The target is a DUF2945 domain-containing protein from an Alphaproteobacteria bacterium.

Target sequence: MAKSLHLHAPGTPVSWRWGSATAHGVIESVHTESITITSKGTQVTRHGKPHNPAYLIVQPHHAHKVLKLHSEVSETP

Starting nanobody, numbered sequentially along the chain: QVQLVESGGGLVQAGGSLTLSCVASGRTSSIIIMGWFRQAPGKEREFVAAIIKITGSTNYADSVKGRFTISRDDAKNTVYLQMNSLKPEETAVYYCAAVVPTSSRSPADPYNYWGQGTQVTVSS

All structures and outcomes here are computed predictions, and real binding may differ.

The first candidate makes two edits to the binder, I54V and P107V. Ile54 in CDR2 rests against the target's Gly11, and Pro107 in CDR3 against its Thr38. Gain, loss, or wash?

Prediction: a wash, so the starting design remains the incumbent. Val54 still covers Gly11. Val107 meets target Ile37 and Lys65 instead of Thr38, and the binder's Ser106 gains a backbone hydrogen bond to Lys65. The contacts shift with no net benefit.

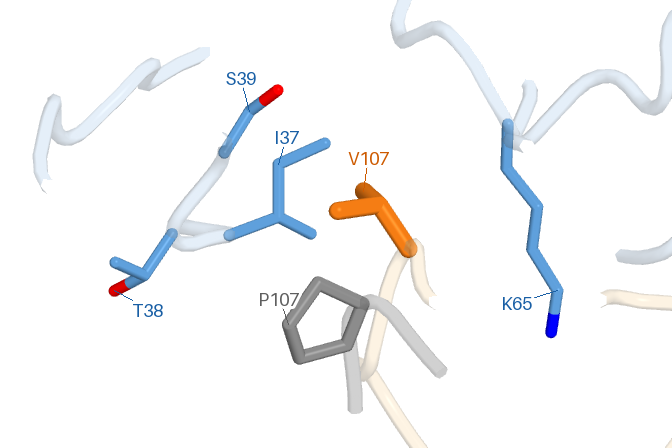
P107V beside target Ile37, Thr38, Ser39 and Lys65, with the old side chain gray, the new one orange and the target's residues blue. Only one of the repeated predictions is pictured each time, with dashes for its possible hydrogen bonds; the discussion ignores those that don't recur across predictions.

The binder's Thr102, in CDR3, only grazes target Glu28 and Lys65. With T102S, would the nanobody hold on more firmly?

Prediction: no, about as firmly as before, and the incumbent stays. Ser102 brushes only Glu28. Serine keeps the hydroxyl and drops a methyl group that apparently contributes little.

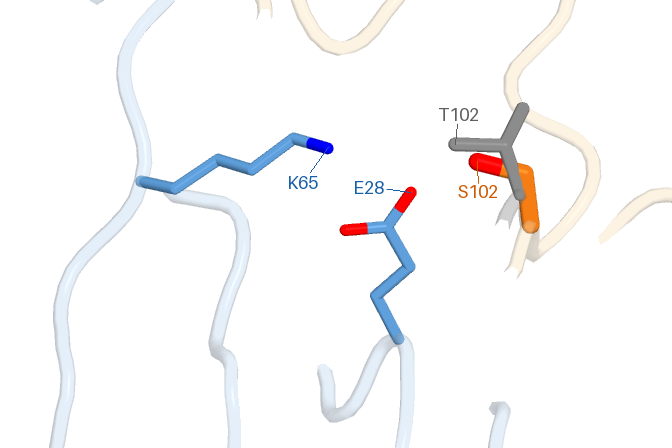
T102S near target Glu28 and Lys65.

Tyr111, in the binder's CDR3, hydrogen-bonds to the backbone of target Pro60. Is Y111F harmful or helpful?

Prediction: harmful, apparently, and the edit is dropped. The candidate has no reliable placement on the target. Phenylalanine keeps the ring but lacks the hydroxyl, which suggests that this version of the binder leans on that hydrogen bond.

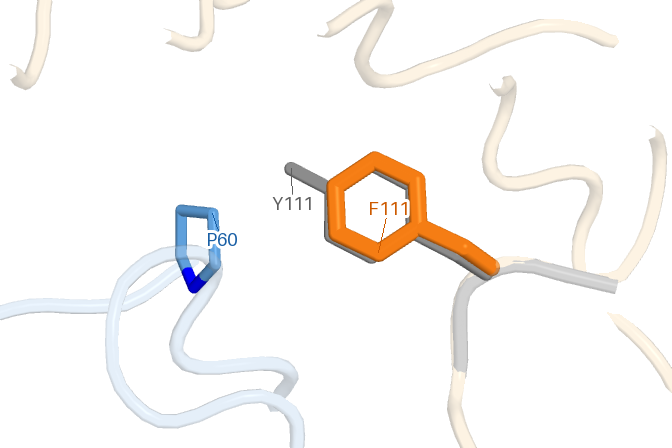
Y111F beside target Pro60.

Now take V100Y with Y111W, both in CDR3. Val100 scarcely reaches target Glu28, while Tyr111 makes the bond to Pro60. Does the pair give the target a stronger partner than the incumbent?

Prediction: no, a much weaker one, with no trustworthy pose. Both side chains grow, and tryptophan cannot put a hydrogen-bond donor where tyrosine does. Crowding is plausible, though either edit could be responsible.

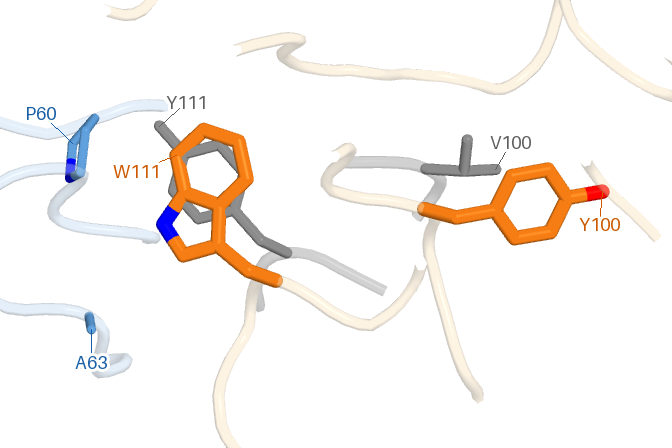
Y111W and V100Y, with target Pro60 and Ala63.

The binder's Ile33, in CDR1, sits against target Val26 and Val58, and its Arg105, in CDR3, lies on target Ile35. A quick check on I33Y with R105Q: gain, loss, or wash?

Prediction: a large loss. No dependable complex emerges. Tyrosine may fit poorly against the valines that isoleucine matches, and glutamine offers Ile35 a shorter stretch of hydrocarbon than arginine does. The two effects cannot be separated.

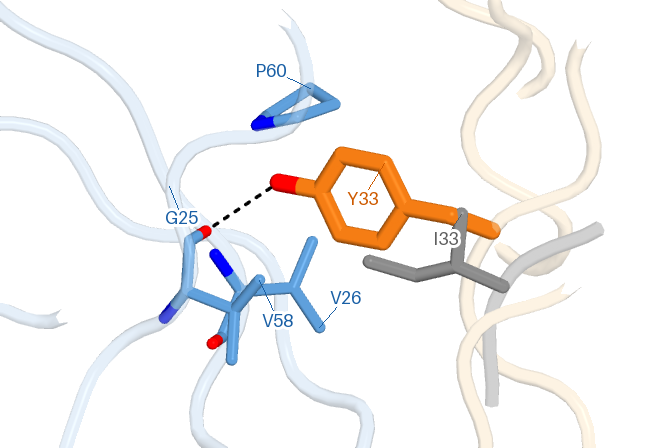
I33Y among target Gly25, Val26, Val58 and Pro60.

Suppose the edits are I33V and P101D, where Ile33 covers those same valines and Pro101, in CDR3, leans on target Glu28. Would the binder grip more firmly?

Prediction: no, far less firmly, and its position is uncertain. Valine trims a hydrophobic contact, while aspartate removes proline's backbone constraint and brings a negative charge toward a glutamate. Either could cost the binder its hold.

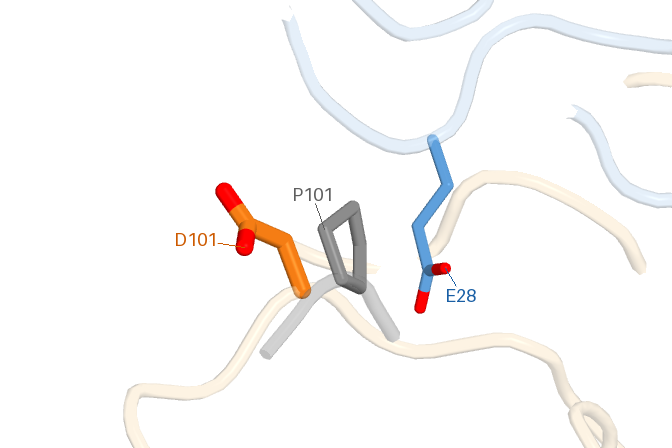
P101D near target Glu28, with the variant laid onto the incumbent's pose.

I33R again replaces the isoleucine facing target Val26 and Val58, and A108Q replaces a CDR3 alanine that just brushes target Lys65. Is the combination harmful or helpful?

Prediction: very harmful, apparently, leaving no convincing pose. Burying arginine's charge against valines would be costly, and glutamine may need more room than alanine leaves. Ile33 is a recurring suspect, but so far it has always changed in company.

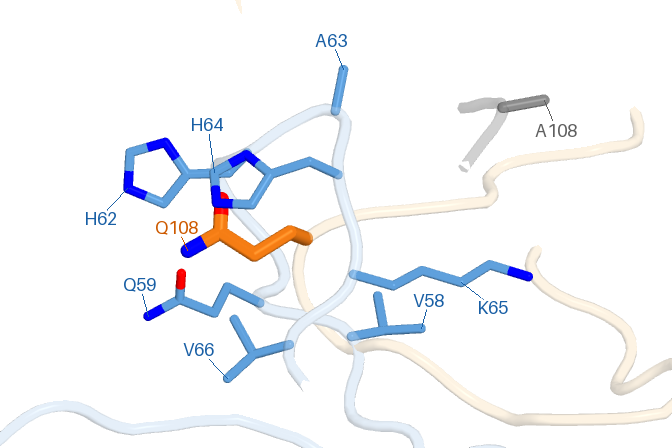
A108Q laid onto the incumbent's pose, near target Val58 and the stretch from His62 to Val66.

The binder's Ile32, in CDR1, contacts target Gly11 and Glu28, and its Thr102 lightly touches Glu28 and Lys65. Do I32K and T102K make a stronger partner?

Prediction: no, a far weaker one, which finds no settled position. Lysine near a glutamate sounds attractive, but a salt bridge needs the right geometry. Lys32 may forfeit isoleucine's close fit, and Lys102 may be repelled by target Lys65.

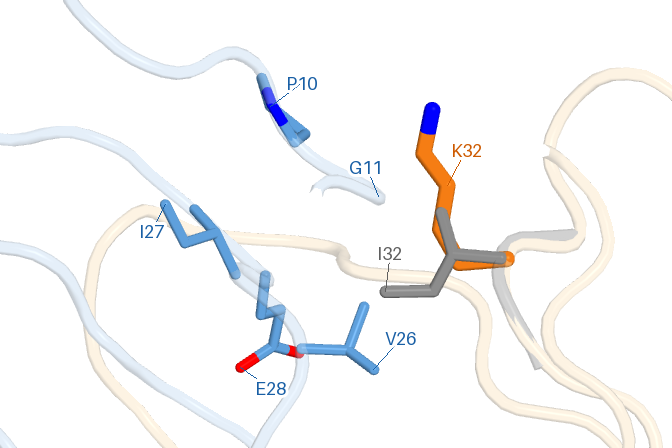
I32K laid onto the incumbent's pose, near target Gly11, Val26 and Glu28.

Consider I52T with S106Y. Ile52, in CDR2, rests on target Val26, and Ser106, in CDR3, hardly touches target Lys65. Gain, loss, or wash?

Prediction: a loss, so the starting design is still the incumbent. The pose is too uncertain to read contacts from. Threonine is a smaller, more polar neighbor for Val26, though the bulky tyrosine could equally be the trouble.

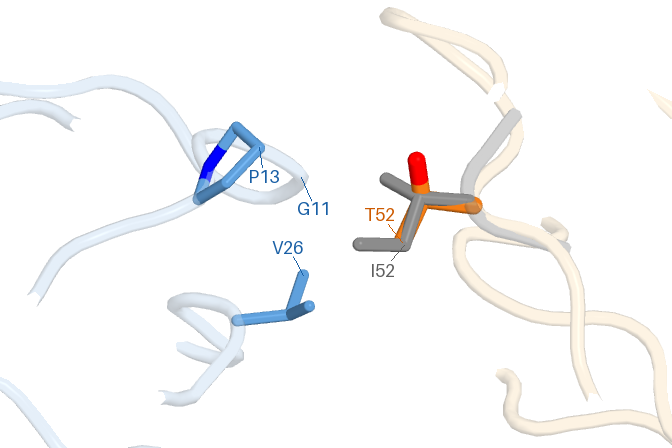
I52T beside target Gly11, Pro13 and Val26.

Return to the binder's Pro107, which lies against target Thr38. With P107A alone, would the hold be firmer?

Prediction: yes, firmer, and this candidate becomes the incumbent. Ala107 forms backbone-to-backbone hydrogen bonds with target Thr38 and Lys65 and nestles against Ser39 and Lys65. The binder's Arg105 also pairs its backbone with that of Thr38, and its Thr102 gains a backbone hydrogen bond to Glu28.

Why might so small an edit do this? Proline has no backbone NH to donate, and its ring restricts the chain. Alanine restores the NH and is probably small enough to let the loop settle along the target's strand.

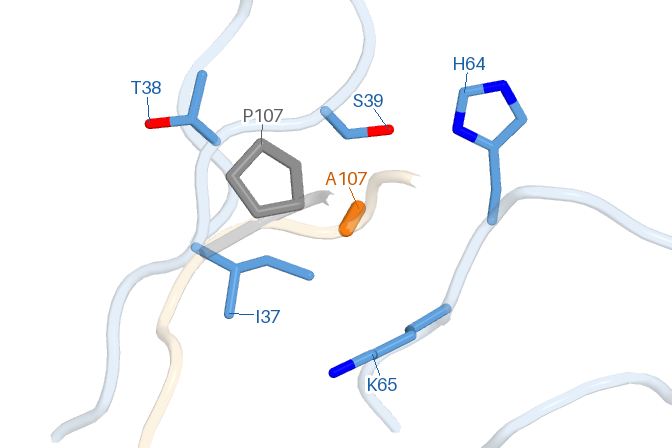
P107A with target Ile37, Thr38, Ser39, His64 and Lys65.

Ala107 now bonds to the backbones of target Thr38 and Lys65 and touches Ser39. Is A107V harmful or helpful?

Prediction: harmful, apparently, so alanine stays. Val107 contacts target Ile37 and Ser39, but its backbone bonds are gone, as are those from binder Thr102 and Arg105. Valine has an NH too, so that alone is not enough. Its branched side chain probably holds the loop out of position, which also fits the first candidate's wash.

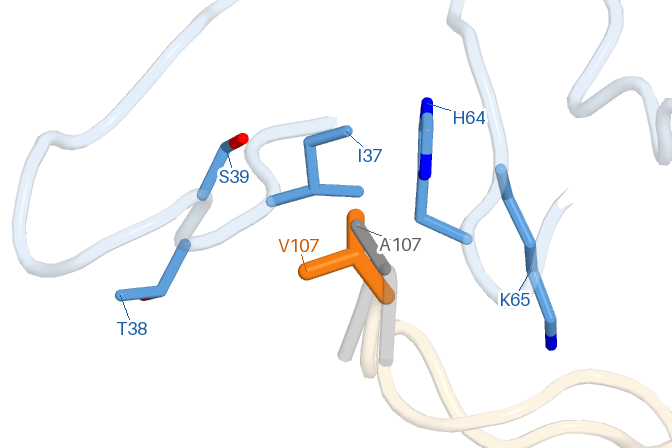
A107V with target Ile37, Thr38, Ser39, His64 and Lys65.

In the incumbent, Thr102 has a backbone hydrogen bond to target Glu28, and Ser106 skims target Thr38 and Lys65. Do T102S and S106N give the target a stronger partner?

Prediction: yes, a stronger one, and both edits are carried forward. Ser102 keeps the bond, and Asn106 skims the same residues, so the contacts do not explain the gain. T102S was neutral earlier, but that was with Pro107 in place, so the credit cannot simply go to S106N.

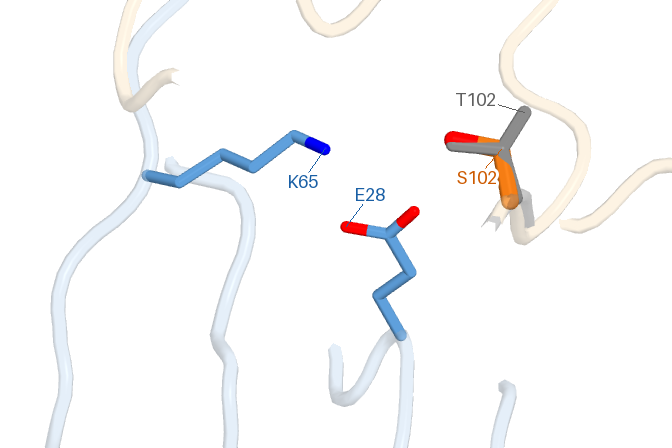
T102S next to target Glu28 and Lys65.

The binder's Ile33 now touches target Pro60 as well as Val26 and Val58. A quick check on I33G: gain, loss, or wash?

Prediction: a large loss, with no credible pose, and the incumbent stands. This time the edit is isolated. Glycine removes the whole side chain, probably leaving a hydrophobic patch uncovered and loosening CDR1. Together with the tyrosine, valine and arginine candidates, this suggests that both isoleucine's shape and its nonpolar character matter.

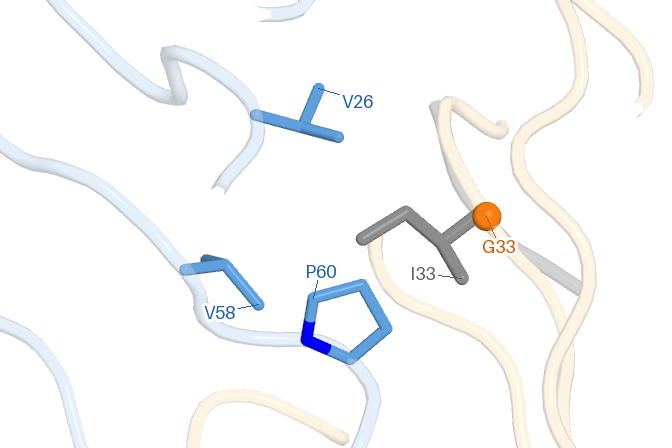
I33G facing target Val26, Val58 and Pro60.

Ile54 of the binder covers target Gly11, and Tyr111 bonds to the backbone of target Pro60 while touching Ala63. With I54K and Y111F, would the binder hold more firmly?

Prediction: yes, more firmly, and both edits enter the incumbent. Lys54 still lies on Gly11 and adds a hydrogen bond to target Thr12, as suits a long side chain with a polar tip. Phe111 rests on Pro60, and binder Ala107 gains contact with target His64.

Y111F alone was predicted to hurt the starting design. Perhaps the backbone bonds since acquired by CDR3 make the hydroxyl dispensable, or perhaps Lys54 outweighs its loss. Neither edit is tested alone in this background.

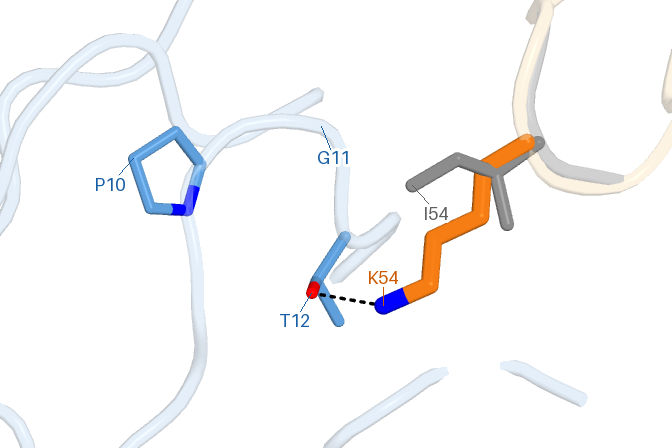
I54K beside target Pro10, Gly11 and Thr12.

The binder's Asn106 sits at the fringe of target Thr38 and Lys65, and its Phe111 lies on Pro60. Are N106Y and F111V harmful or helpful?

Prediction: very harmful, apparently, and neither is kept. Tyr106 only grazes Thr38, and Val111 has no lasting contact with the target. Binder Arg105 loses its contact with Ile37 and its backbone bond to Thr38, and Ala107 loses His64. Valine is probably too short to replace the ring, and tyrosine may disturb the loop, having also featured in the S106Y loss.

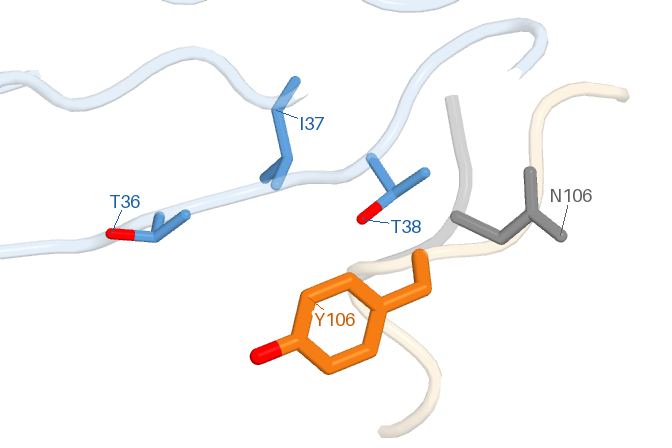
N106Y near target Thr36, Ile37 and Thr38.

Arg105 of the binder lies across target Ile35 and Ile37 and pairs its backbone with Thr38. Ala107 bonds to the backbones of Thr38 and Lys65 and fits against Ser39, His64 and Lys65. Do R105G and A107G make a stronger partner?

Prediction: no, a much weaker one, so the incumbent stays. Gly105 finds a backbone hydrogen bond to target Lys65, and Asn106 meets Ile37, but Gly107 merely brushes Thr38. The backbone pairing is gone, and binder Ile33 loses Pro60. Glycine can make backbone bonds, yet these edits strip away packing and probably leave the loop too flexible to maintain the pairing.

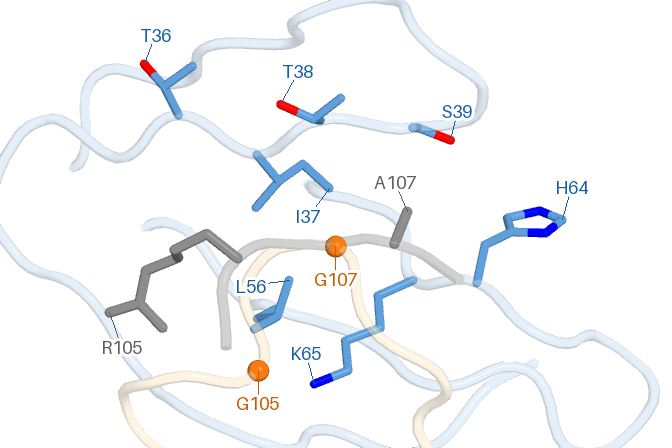
A107G and R105G near target Thr36 to Ser39, Leu56, His64 and Lys65.

The binder's Ile32 touches target Gly11 and Glu28, and its Ile52 touches Val26. What about I32S with I52Y: gain, loss, or wash?

Prediction: a large loss, without a reliable pose. Serine offers little nonpolar surface, and tyrosine may be too big for the place beside Val26. As with the earlier edits at these positions, the pairing prevents assigning blame.

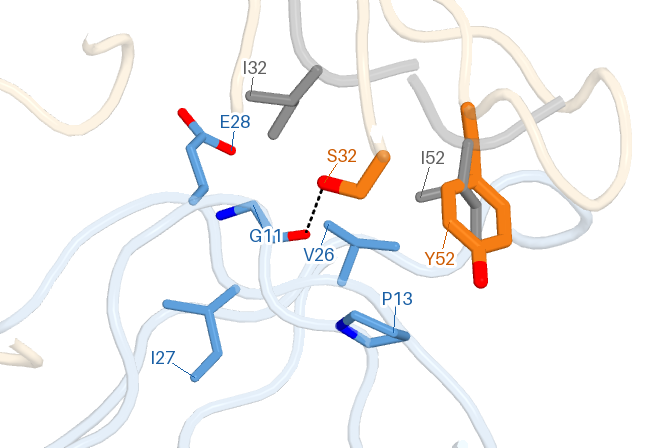
I52Y and I32S with target Gly11, Pro13, Val26, Ile27 and Glu28.

The best design overall carries I54K, T102S, S106N, P107A and Y111F. It is predicted to bind far better than the starting nanobody, with a confidently modelled interface.

Final sequence: QVQLVESGGGLVQAGGSLTLSCVASGRTSSIIIMGWFRQAPGKEREFVAAIIKKTGSTNYADSVKGRFTISRDDAKNTVYLQMNSLKPEETAVYYCAAVVPSSSRNAADPFNYWGQGTQVTVSS

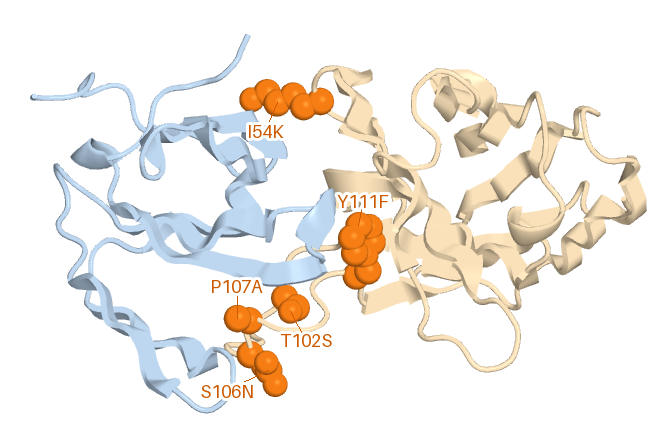
The final complex, with the target pale blue, the binder pale orange and the side chains that differ from the start as orange spheres.

So what does this target want? The predictions favor close nonpolar cover over its Val26, Val58 and Pro60. The binder's Ile33 is the best-supported anchor there, flanked by Ile52 and by Ile32 at target Gly11 and Glu28, though the evidence for those two comes from paired edits. Binder Phe37, Phe47, Val99 and Pro110, never varied here, extend the contact across target Val58, Pro60, His61 and Ala63 to Lys65.

They also favor a CDR3 that pairs its backbone with target Thr38 and Lys65. Alanine at binder position 107 suits this better than proline or valine, while Arg105 supplies a long side chain over target Ile35 and Ile37. Small polar residues fit at binder positions 102 and 106, and lysine at 54 can reach target Thr12. Position 111 does best with a six-membered aromatic ring at Pro60, and whether it needs a hydroxyl appears to depend on the rest of the design.

The predictions argue against shrinking, enlarging or charging the binder's isoleucines at 32, 33 and 52. With the caution due to paired edits, they also disfavor aspartate at 101, lysine at 102, bulky replacements at 100, 106 and 108, tryptophan or valine at 111, and glycines at 105 and 107.